# Point edits in a nanobody against a fungal DRBM domain protein

The target is a DRBM domain-containing protein from Agaricomycetes.

Target sequence, numbered sequentially from 1: MSNEGTVALNNYLQATNQLTSLSWQDSTSGPKNAPQWTSTCKIAGQVYGIGTGTHKHIARNMASTIALNSLRQSSSQDCLFL

Starting nanobody, also numbered sequentially, and the first reference: QVQLQESGGGLVQAGGSLRLSCAASGTIPSNSILGWYRQAPGKEREFVATINGDGRTAYADSVKGRFTISRDNAKNTVYLQMNSLKPEDTAVYYCAVFRLGDEVQPYWGQGTQVTVSS

Backbone model:
């Protein structure tokens, strides 16, 4: 279904020996009968992605996609000049 | 509560540029994550670009190289420069602020329409 971002992130982290550094924080807000999930993807304690959705897996998939893009894009943009 | 106001949307021809702005009514904590998201009719909302408190960015693959997110902390404002616009960029664009803490608290703007004609 919509797990592609999370699978891609896990594969990347496994390939780079960072999978054990991955942790999650999930929370809800809004009406109890229609909550909004917010999922925060942390790698070695740093926030790499935040996703939202009507279900936890949707929020985690968005967060995972953002985190993966941050990891790939920041290695080409930010690593030498910060 | 943070209130967000987007501006800069409109109708533009393919290949053109737009700059979106999002001004916050209150102080945004320096560690907050800011972002732009979009939703086209009949589609899921998707992320476009995010920027964290230390300046780290992430872009959706579909916009990388064409869009640039930036923030001006003194003005409590986040920007999205959109270049080389394509018809598939047509959507309502939403500004988001995520305040970090024990639980992440999301704040969303009302949205601004971007329409790219061929």
């Amino acid at each position: 279904m919509s797990n592609e971002g999370t699978v891609a992130l896990n594969n990347y982290l496994q390939a780079t020996n960072q999978l054990t550094s991955l942790s999650w924080q999930d929370s809800t807000s809004g009406p109890k009968n229609a909550p909004q999930w917010t999922s925060t993807c942390k790698i070695a304690g740093q926030v790499y992605g935040i996703g939202t959705g009507t279900h936890k897996h949707i929020a985690r998939n968005m967060a995972s996609t953002i985190a993966l893009n941050s990891l790939r894009q920041s290695s080409s943009q930010d690593c030498l000049f910060l | 509560q943070v209130q967000l106001q987007e501006s800069g949307g409109g109708l533009v021809q393919a290949g053109g540029s737009l700059r979106l702005s999002c001004a916050a009514s209150g102080t945004i904590p320096s560690n907050s994550i800011l972002g732009w998201y979009r939703q086209a009719p009949g589609k899921e909302r998707e992320f476009v670009a995010t920027i964290n408190g230390d300046g780290r960015t992430a872009y959706a693959d579909s916009v990388k190289g064409r869009f640039t997110i930036s923030r001006d902390n003194a003005k409590n404002t986040v920007y999205l420069q959109m270049n080389s616009l394509k018809p598939e960029d047509t959507a309502v664009y939403y500004c988001a602020v995520f305040r970090l803490g024990d639980e992440v608290q999301p704040y969303w703007g009302q949205g601004t329409q971007v329409t790219v004609s061929s």

The changes in binding described here reflect how a structure prediction model scores each variant's interface, and the structures are likewise computed, not measured.

Mutant 1. T50V/E103S changes a CDR2 residue and a CDR3 residue of the binder. The calculation strongly disfavors the pair, and the reference stays. In the reference, Thr50 packs against the target's helix residue Ile66, while Glu103 only grazes Gln25 and Ser27. The model does not place the mutant reliably, so its new contacts cannot be read. Valine is no less greasy than threonine, so losing affinity for Ile66 is not an obvious explanation, and the two edits cannot be separated.

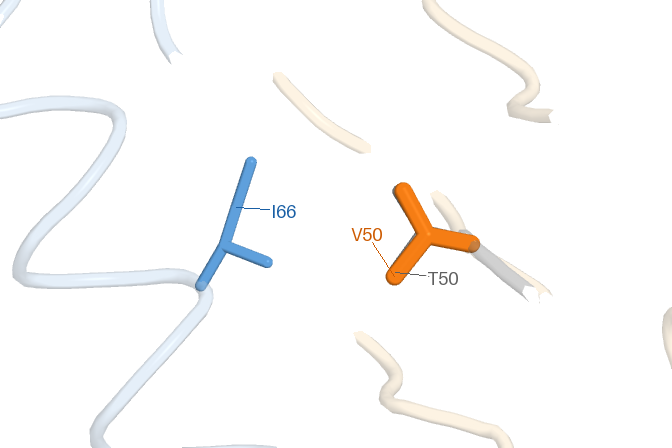
T50V, laid onto the earlier design's pose, with target residue Ile66; the old side chain is gray, the new one orange and the target blue. Dashes in these pictures mark polar contacts in a single prediction; a bond that most other predictions lack is treated as absent in the text.

Mutant 2. I33S/R56Y pairs a CDR1 edit with a CDR2 edit. This mutant is much less likely to bind, by the model, and is not carried forward. Ile33 packs on the target's Val47 and Ile50, two strand residues, and Arg56 lies against Tyr48. Neither replacement is placed with confidence. Serine is small and polar, probably a poor substitute for isoleucine beside Val47 and Ile50, but the loss of Arg56 could matter just as much.

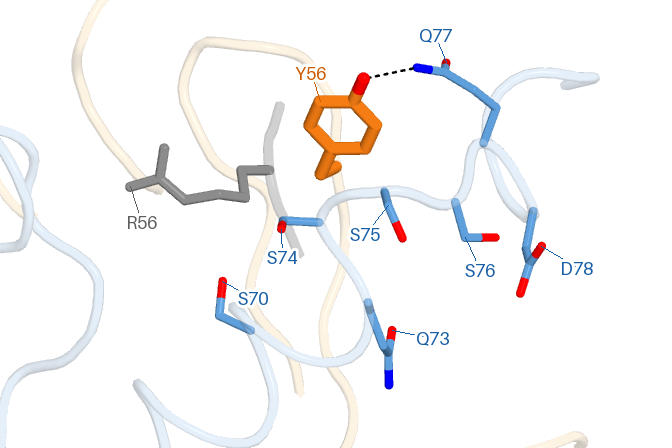
R56Y, with target residues including Ser70, Gln73, Ser74 and Gln77.

Mutant 3. G101P/D102N alters two neighbors in CDR3, and it is predicted to weaken binding; the reference is unchanged. Gly101 sits at the edge of the target's Gln25, and Asp102 forms a hydrogen bond to that same residue through its backbone. The mutant's pose is too uncertain to show what replaces these contacts. Proline restricts the backbone, which may disturb a loop that binds through its backbone, though D102N may also contribute.

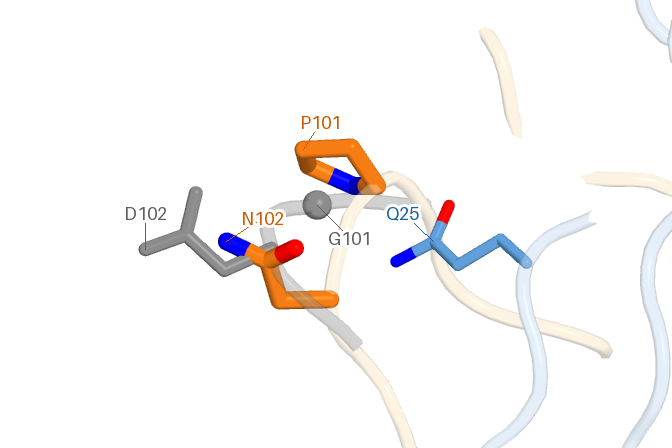
G101P and D102N, laid onto the earlier design's pose, with target residue Gln25.

Mutant 4. P106L is a single edit near the end of CDR3. It is predicted to be damaging, so the reference stands. Pro106 makes only slight contact with the target's Thr38, whereas Leu106 packs on Thr52, a neighboring strand residue. On paper that is a gain in contact, and the listed contacts do not explain the poorer result.

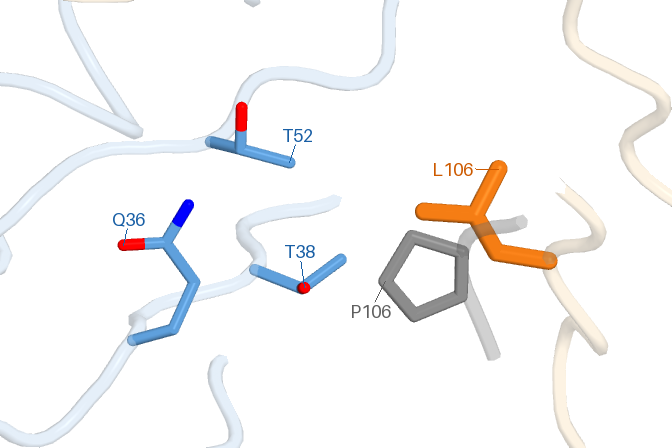
P106L, with target residues Gln36, Thr38 and Thr52.

Mutant 5. Y59R/P106R puts an arginine in CDR2 and another in CDR3. Together they are disfavored by the calculation, and the design goes no further. Tyr59 does two jobs in the reference: its backbone hydrogen-bonds to the target's Asn69, and it packs on Gln73, both on a helix. Pro106 does little beyond touching Thr38. With neither arginine confidently placed, the model cannot say which one hurts; losing the aromatic ring at 59 is one plausible cost.

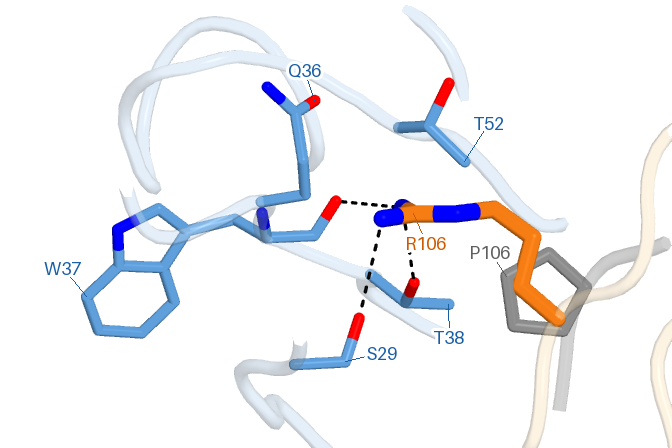
P106R, with target residues including Ser29, Gln36, Thr38 and Thr52.

Mutant 6. T57S/D102H makes a small trim in CDR2 and swaps an acid for histidine in CDR3. The pair is predicted to be tolerated, with binding about level, and the reference is kept. Thr57 lies loosely against the target's Ser70, Gln73 and Gln77; Ser57 reaches only Ser70. Asp102 gives up its backbone hydrogen bond to Gln25, and His102 merely brushes that residue. Both contacts thin out at little predicted cost, which suggests that neither is decisive in this setting.

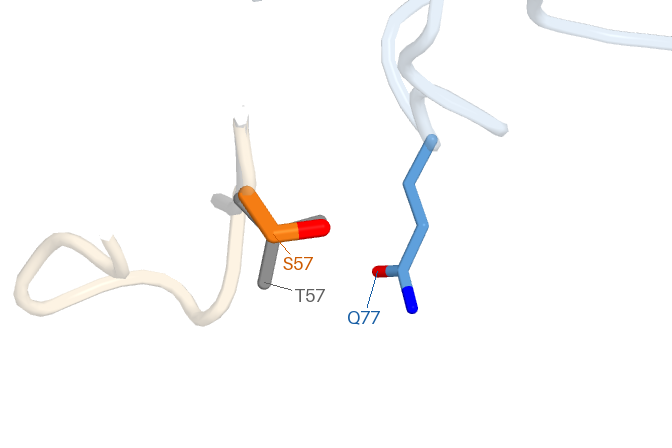
T57S, with target residue Gln77.

Mutant 7. D102Q/V104N changes two CDR3 positions. By the model it is less likely to bind than the reference, which remains in place. Asp102 loses its backbone hydrogen bond to the target's Gln25, and Val104 loses its packing on Thr38, Thr40 and Ile50. Neither new residue keeps a lasting contact with the target. Asparagine is polar and shorter in reach than many side chains, so it may not replace valine's hydrophobic contact, but the edits were made together and the blame stays shared.

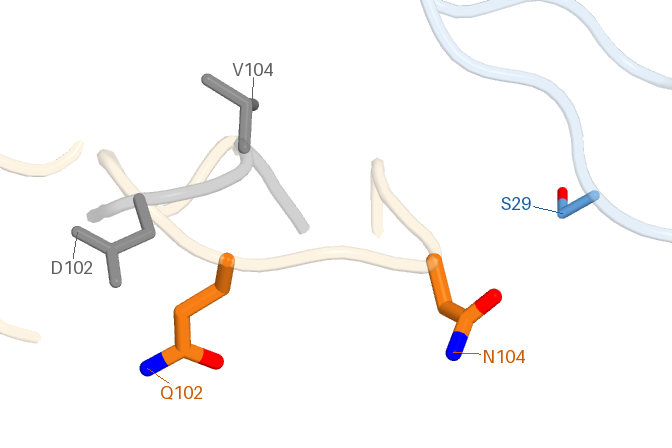
D102Q and V104N, with the old binder laid onto the new pose and target residue Ser29.

Mutant 8. R56G removes the whole side chain at a CDR2 position. It is predicted to be harmful, and the reference holds. Arg56 packs on the target's Tyr48; glycine has no side chain with which to do so. The mutant's pose is not dependable in detail, but this is the only edit present, so the predicted loss belongs to position 56. The likely reason is simply the missing side-chain contact.

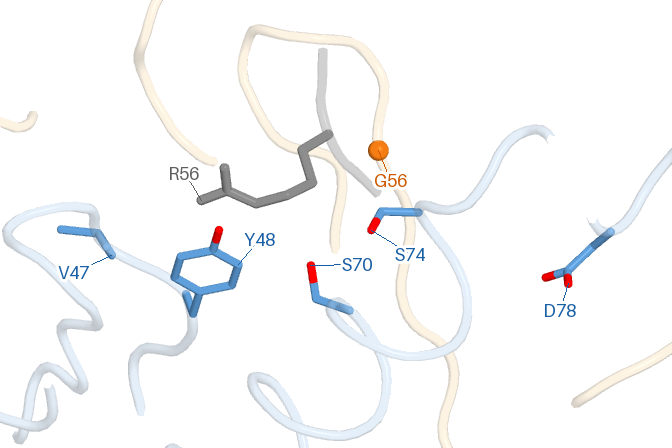
R56G, with target residues including Val47, Tyr48, Ser70 and Ser74.

Mutant 9. A58Y replaces a very small CDR2 side chain with a large aromatic one. Binding is predicted to weaken sharply, and the edit is dropped. Ala58 nestles against three residues of the target's helix, Ile66, Asn69 and Ser70. The model finds no trustworthy arrangement for Tyr58. Size is the probable problem: a contact surface that suits alanine may have no room for a tyrosine.

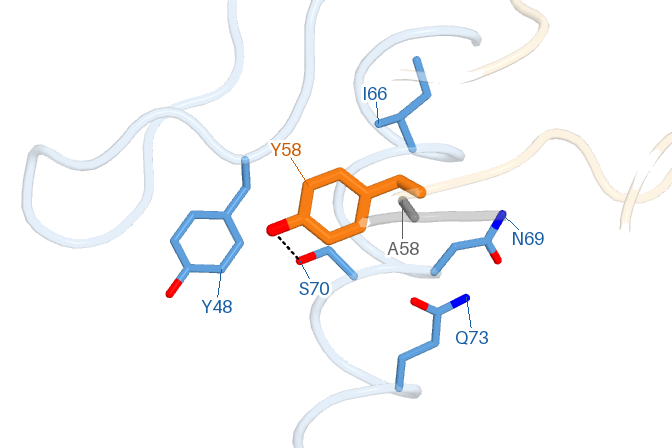
A58Y, with target residues Tyr48, Ile66, Asn69, Ser70 and Gln73.

Mutant 10. T50Y/T57N edits two CDR2 positions. The combination is predicted to be damaging, and the reference is retained. Yet Tyr50 keeps the packing on the target's Ile66 and adds a side-chain hydrogen bond to the backbone of Tyr48. Asn57 now touches only Gln73. The binder shifts as a whole: Tyr37 gains a hydrogen bond to the backbone of Ile50, and Glu103 and Val104 pick up contacts with Gln25, but Ala58 no longer packs on Asn69 and Ser70, and Asp102 loses its bond to Gln25. New hydrogen bonds apparently do not repay the displaced contacts.

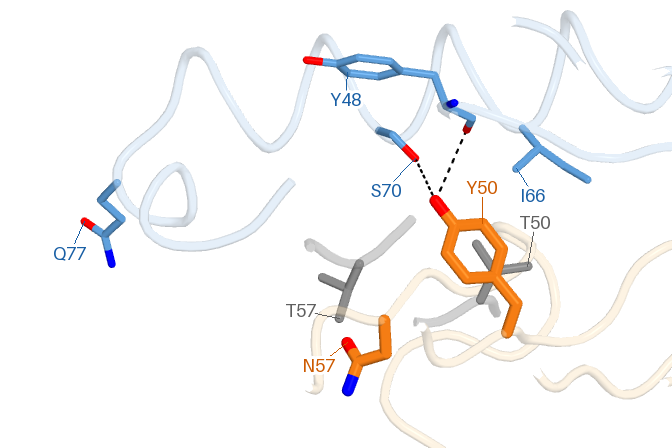
T50Y and T57N, with target residues Tyr48, Ile66, Ser70 and Gln77.

Mutant 11. R56Q/E103D alters one residue in CDR2 and one in CDR3. It is strongly disfavored by the calculation, leaving the reference as it was. Glutamine is polar like arginine but shorter and uncharged, so it may cover the target's Tyr48 less well. Glu103 has only light contact with Gln25 and Ser27, and aspartate preserves its charge. The predicted pose is too unsure to divide the loss between them.

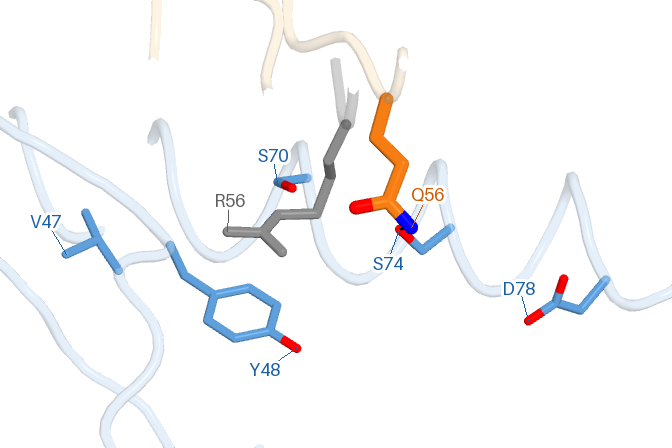
R56Q, with target residues including Val47, Tyr48, Ser70 and Ser74.

Mutant 12. R56D/G101N reverses the charge at 56 and adds a side chain at 101 in CDR3. The model expects much weaker binding, and the reference does not change. Arg56's packing on the target's Tyr48 and Gly101's slight contact with Gln25 are the interactions at stake, and neither new residue is located with confidence. Aspartate is short and negative, so it cannot reproduce arginine's long reach, though G101N may add to the damage.

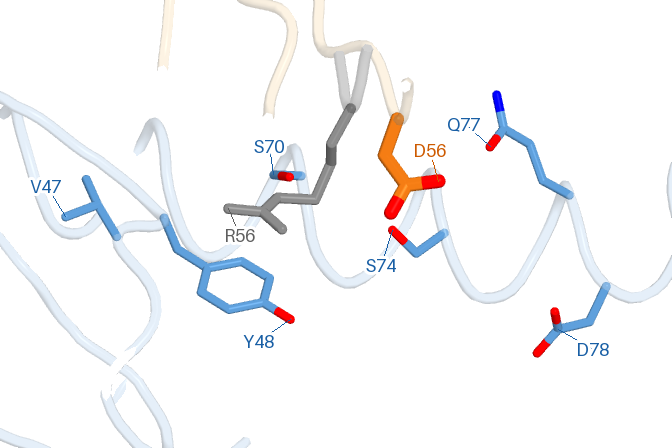
R56D, with target residues including Val47, Tyr48, Ser70 and Gln77.

Mutant 13. V104Q is a lone CDR3 edit, and it is predicted to be harmless, scoring about the same as the reference, which is kept. Val104 packs on the target's Thr38, Thr40 and Ile50. Gln104 gives up that packing and instead makes a backbone hydrogen bond to Thr38, while Asp102 loses its own to Gln25. The gain and losses seem roughly to balance, so a polar residue can be accommodated at this position.

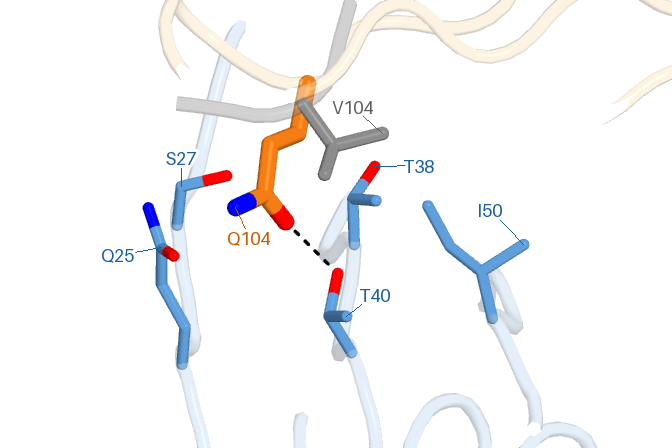
V104Q, with target residues Gln25, Ser27, Thr38, Thr40 and Ile50.

Mutant 14. R56D/Y59I changes two CDR2 residues that face the target. Binding is predicted to weaken, and the pair is set aside. Arg56 covers the target's Tyr48; Tyr59 packs on Gln73 and hydrogen-bonds to Asn69 through its backbone. Isoleucine is hydrophobic but lacks the aromatic ring, and aspartate again reverses the charge. Without a reliable pose, the share of each in the loss remains unknown.

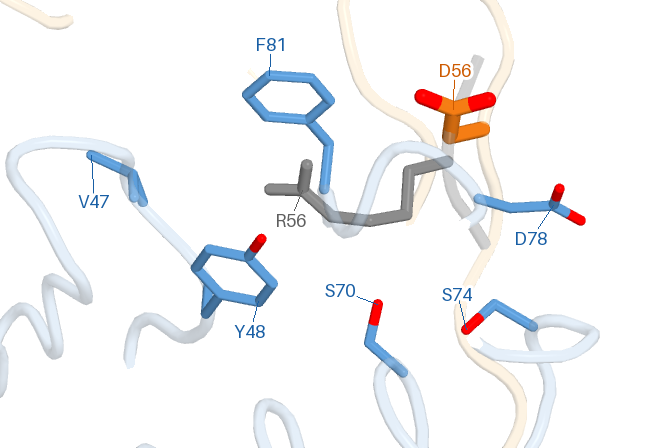
R56D, with target residues including Val47, Tyr48, Ser74 and Phe81.

Mutant 15. L100K places a positive charge in the middle of CDR3. This single edit is predicted to be very harmful, and the reference survives. Leu100 has only modest contact with the target's Val47 and Ile50, so the size of the drop exceeds what its contacts would suggest. No dependable position emerges for Lys100. A likely reason is that a charged side chain is costly beside these two hydrophobic residues.

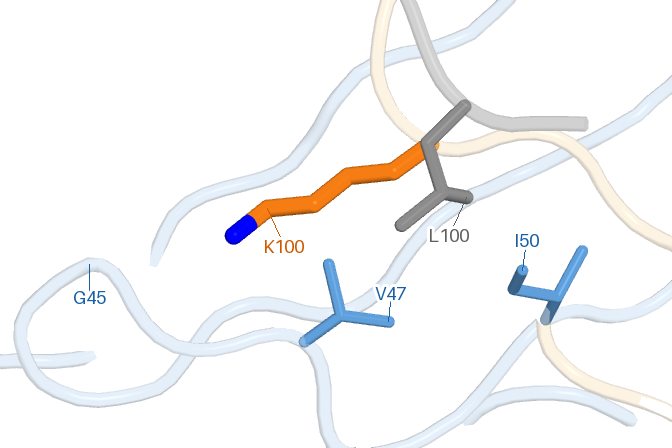
L100K, laid onto the earlier design's pose, with target residues Gly45, Val47 and Ile50.

Mutant 16. I33V shortens a CDR1 side chain slightly while keeping it hydrophobic. It is favored by the calculation, and I33V becomes part of the new reference. Ile33 packs on both Val47 and Ile50 of the target; Val33 packs only on Ile50. The contact list therefore shrinks as the prediction improves, and does not explain the gain. A slightly smaller greasy side chain may simply fit better here.

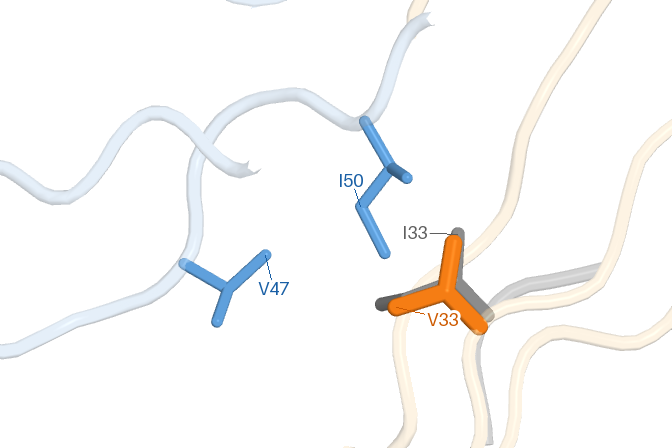
I33V, with target residues Val47 and Ile50.

Mutant 17. V33T revisits the same CDR1 position, now starting from valine. The model strongly disfavors it, and Val33 is retained in the reference. Thr33 still packs on the target's Ile50, so the listed contact is unchanged. Threonine is close to valine in size but carries a hydroxyl group, and the probable cost is placing that polar group in a hydrophobic setting.

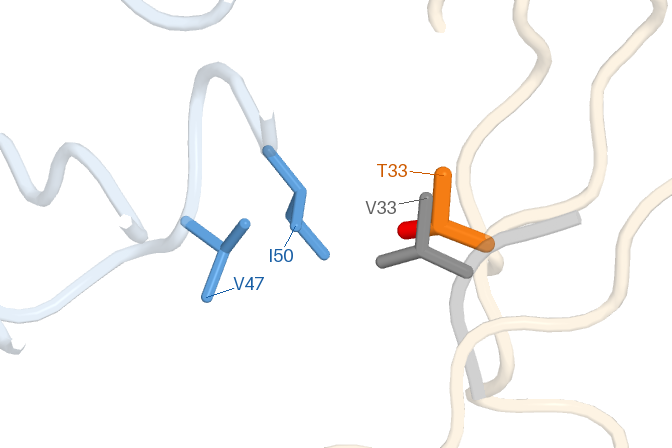
V33T, with target residues Val47 and Ile50.

Mutant 18. S32A/N52F combines a CDR1 edit with a CDR2 edit. It is predicted to strengthen binding, and both changes enter the reference. Position 32 has no lasting contact with the target before or after. At 52, the asparagine side chain's hydrogen bond to the backbone of Val47 gives way to phenylalanine packing across Val47, Tyr48 and Gly49. That broader aromatic contact may account for the gain, but S32A was not tested separately.

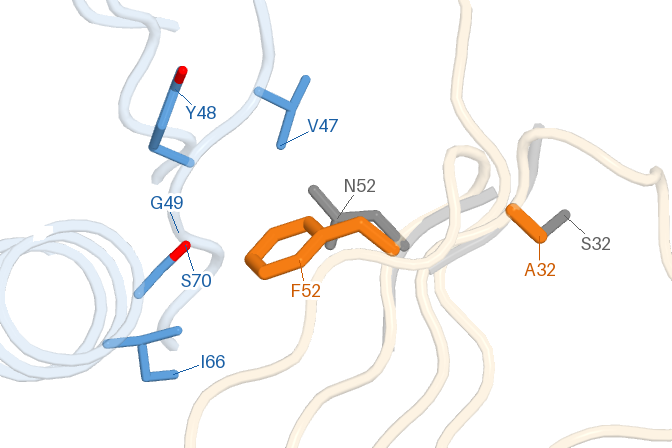
S32A and N52F, with target residues Val47, Tyr48, Gly49, Ile66 and Ser70.

Mutant 19. F52Y/P106Q adds a hydroxyl to the CDR2 aromatic and makes a CDR3 position polar. It is far less likely to bind, by the model, and the reference keeps Phe52 and Pro106. Tyr52 hydrogen-bonds to the backbone of the target's Tyr48 and packs on Tyr48 and Ser70, but no longer on Val47 or Gly49. Gln106 gains a hydrogen bond to Thr38. Meanwhile Arg56 loses a hydrogen bond to the backbone of Val47, Gly101 loses one to Gln25, and Val104 leaves Thr38. The new polar contacts seem not to compensate, though the edits cannot be judged apart.

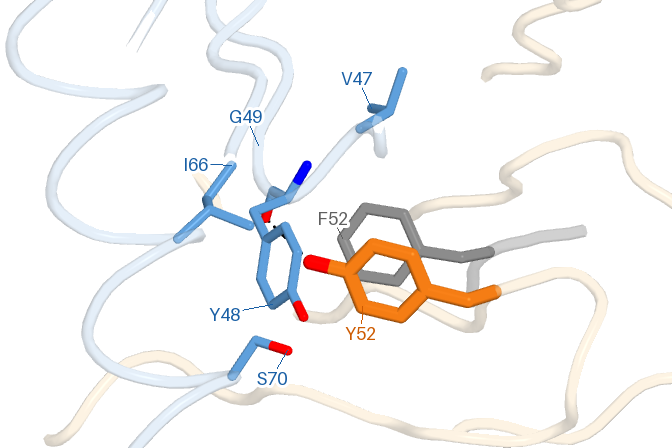
F52Y, with target residues Val47, Tyr48, Gly49, Ile66 and Ser70.

The best design overall is therefore the reference after mutant 18, carrying S32A, I33V and N52F. It is predicted to bind far better than the starting nanobody, with moderate confidence in its modelled interface.

Final nanobody sequence: QVQLQESGGGLVQAGGSLRLSCAASGTIPSNAVLGWYRQAPGKEREFVATIFGDGRTAYADSVKGRFTISRDNAKNTVYLQMNSLKPEDTAVYYCAVFRLGDEVQPYWGQGTQVTVSS

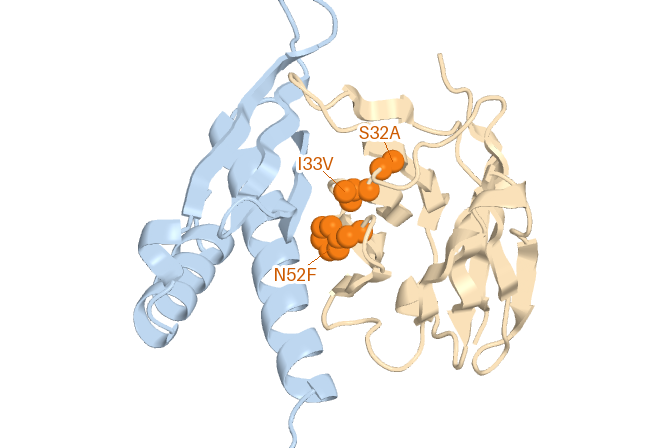
The whole final complex, with the target pale blue, the binder pale orange and the side chains that differ from the start shown as orange spheres.

What this target wants from a binder, as far as the predictions go, is a hydrophobic and aromatic surface over its strand residues Val47 to Ile50, flanked by close contacts along the helix from Ile66 to Gln73. At binder position 33 they favor a compact, purely hydrophobic side chain: valine over isoleucine, and clearly over threonine. At 52 they favor phenylalanine, with the caution that it arrived alongside S32A and that tyrosine was tried only with P106Q. Arginine at 56 should stay; every mutant that replaced it fared worse, and glycine shows this on its own. Position 58 calls for something small, since tyrosine is strongly disfavored, and position 100 should not carry a lysine.

Other positions are less settled. Tyr59 and Thr50 are best left alone, although their replacements were always tested with other edits. Leucine at 106 is disfavored, and the other changes there came in losing pairs. Position 104 accepts glutamine, and 102 tolerates histidine alongside T57S, so CDR3 has some freedom near Gln25 and Thr38. The broader caution is that an added hydrogen bond is no guarantee of a better prediction: mutants 10 and 19 both gained some while losing contacts elsewhere, and both fell behind.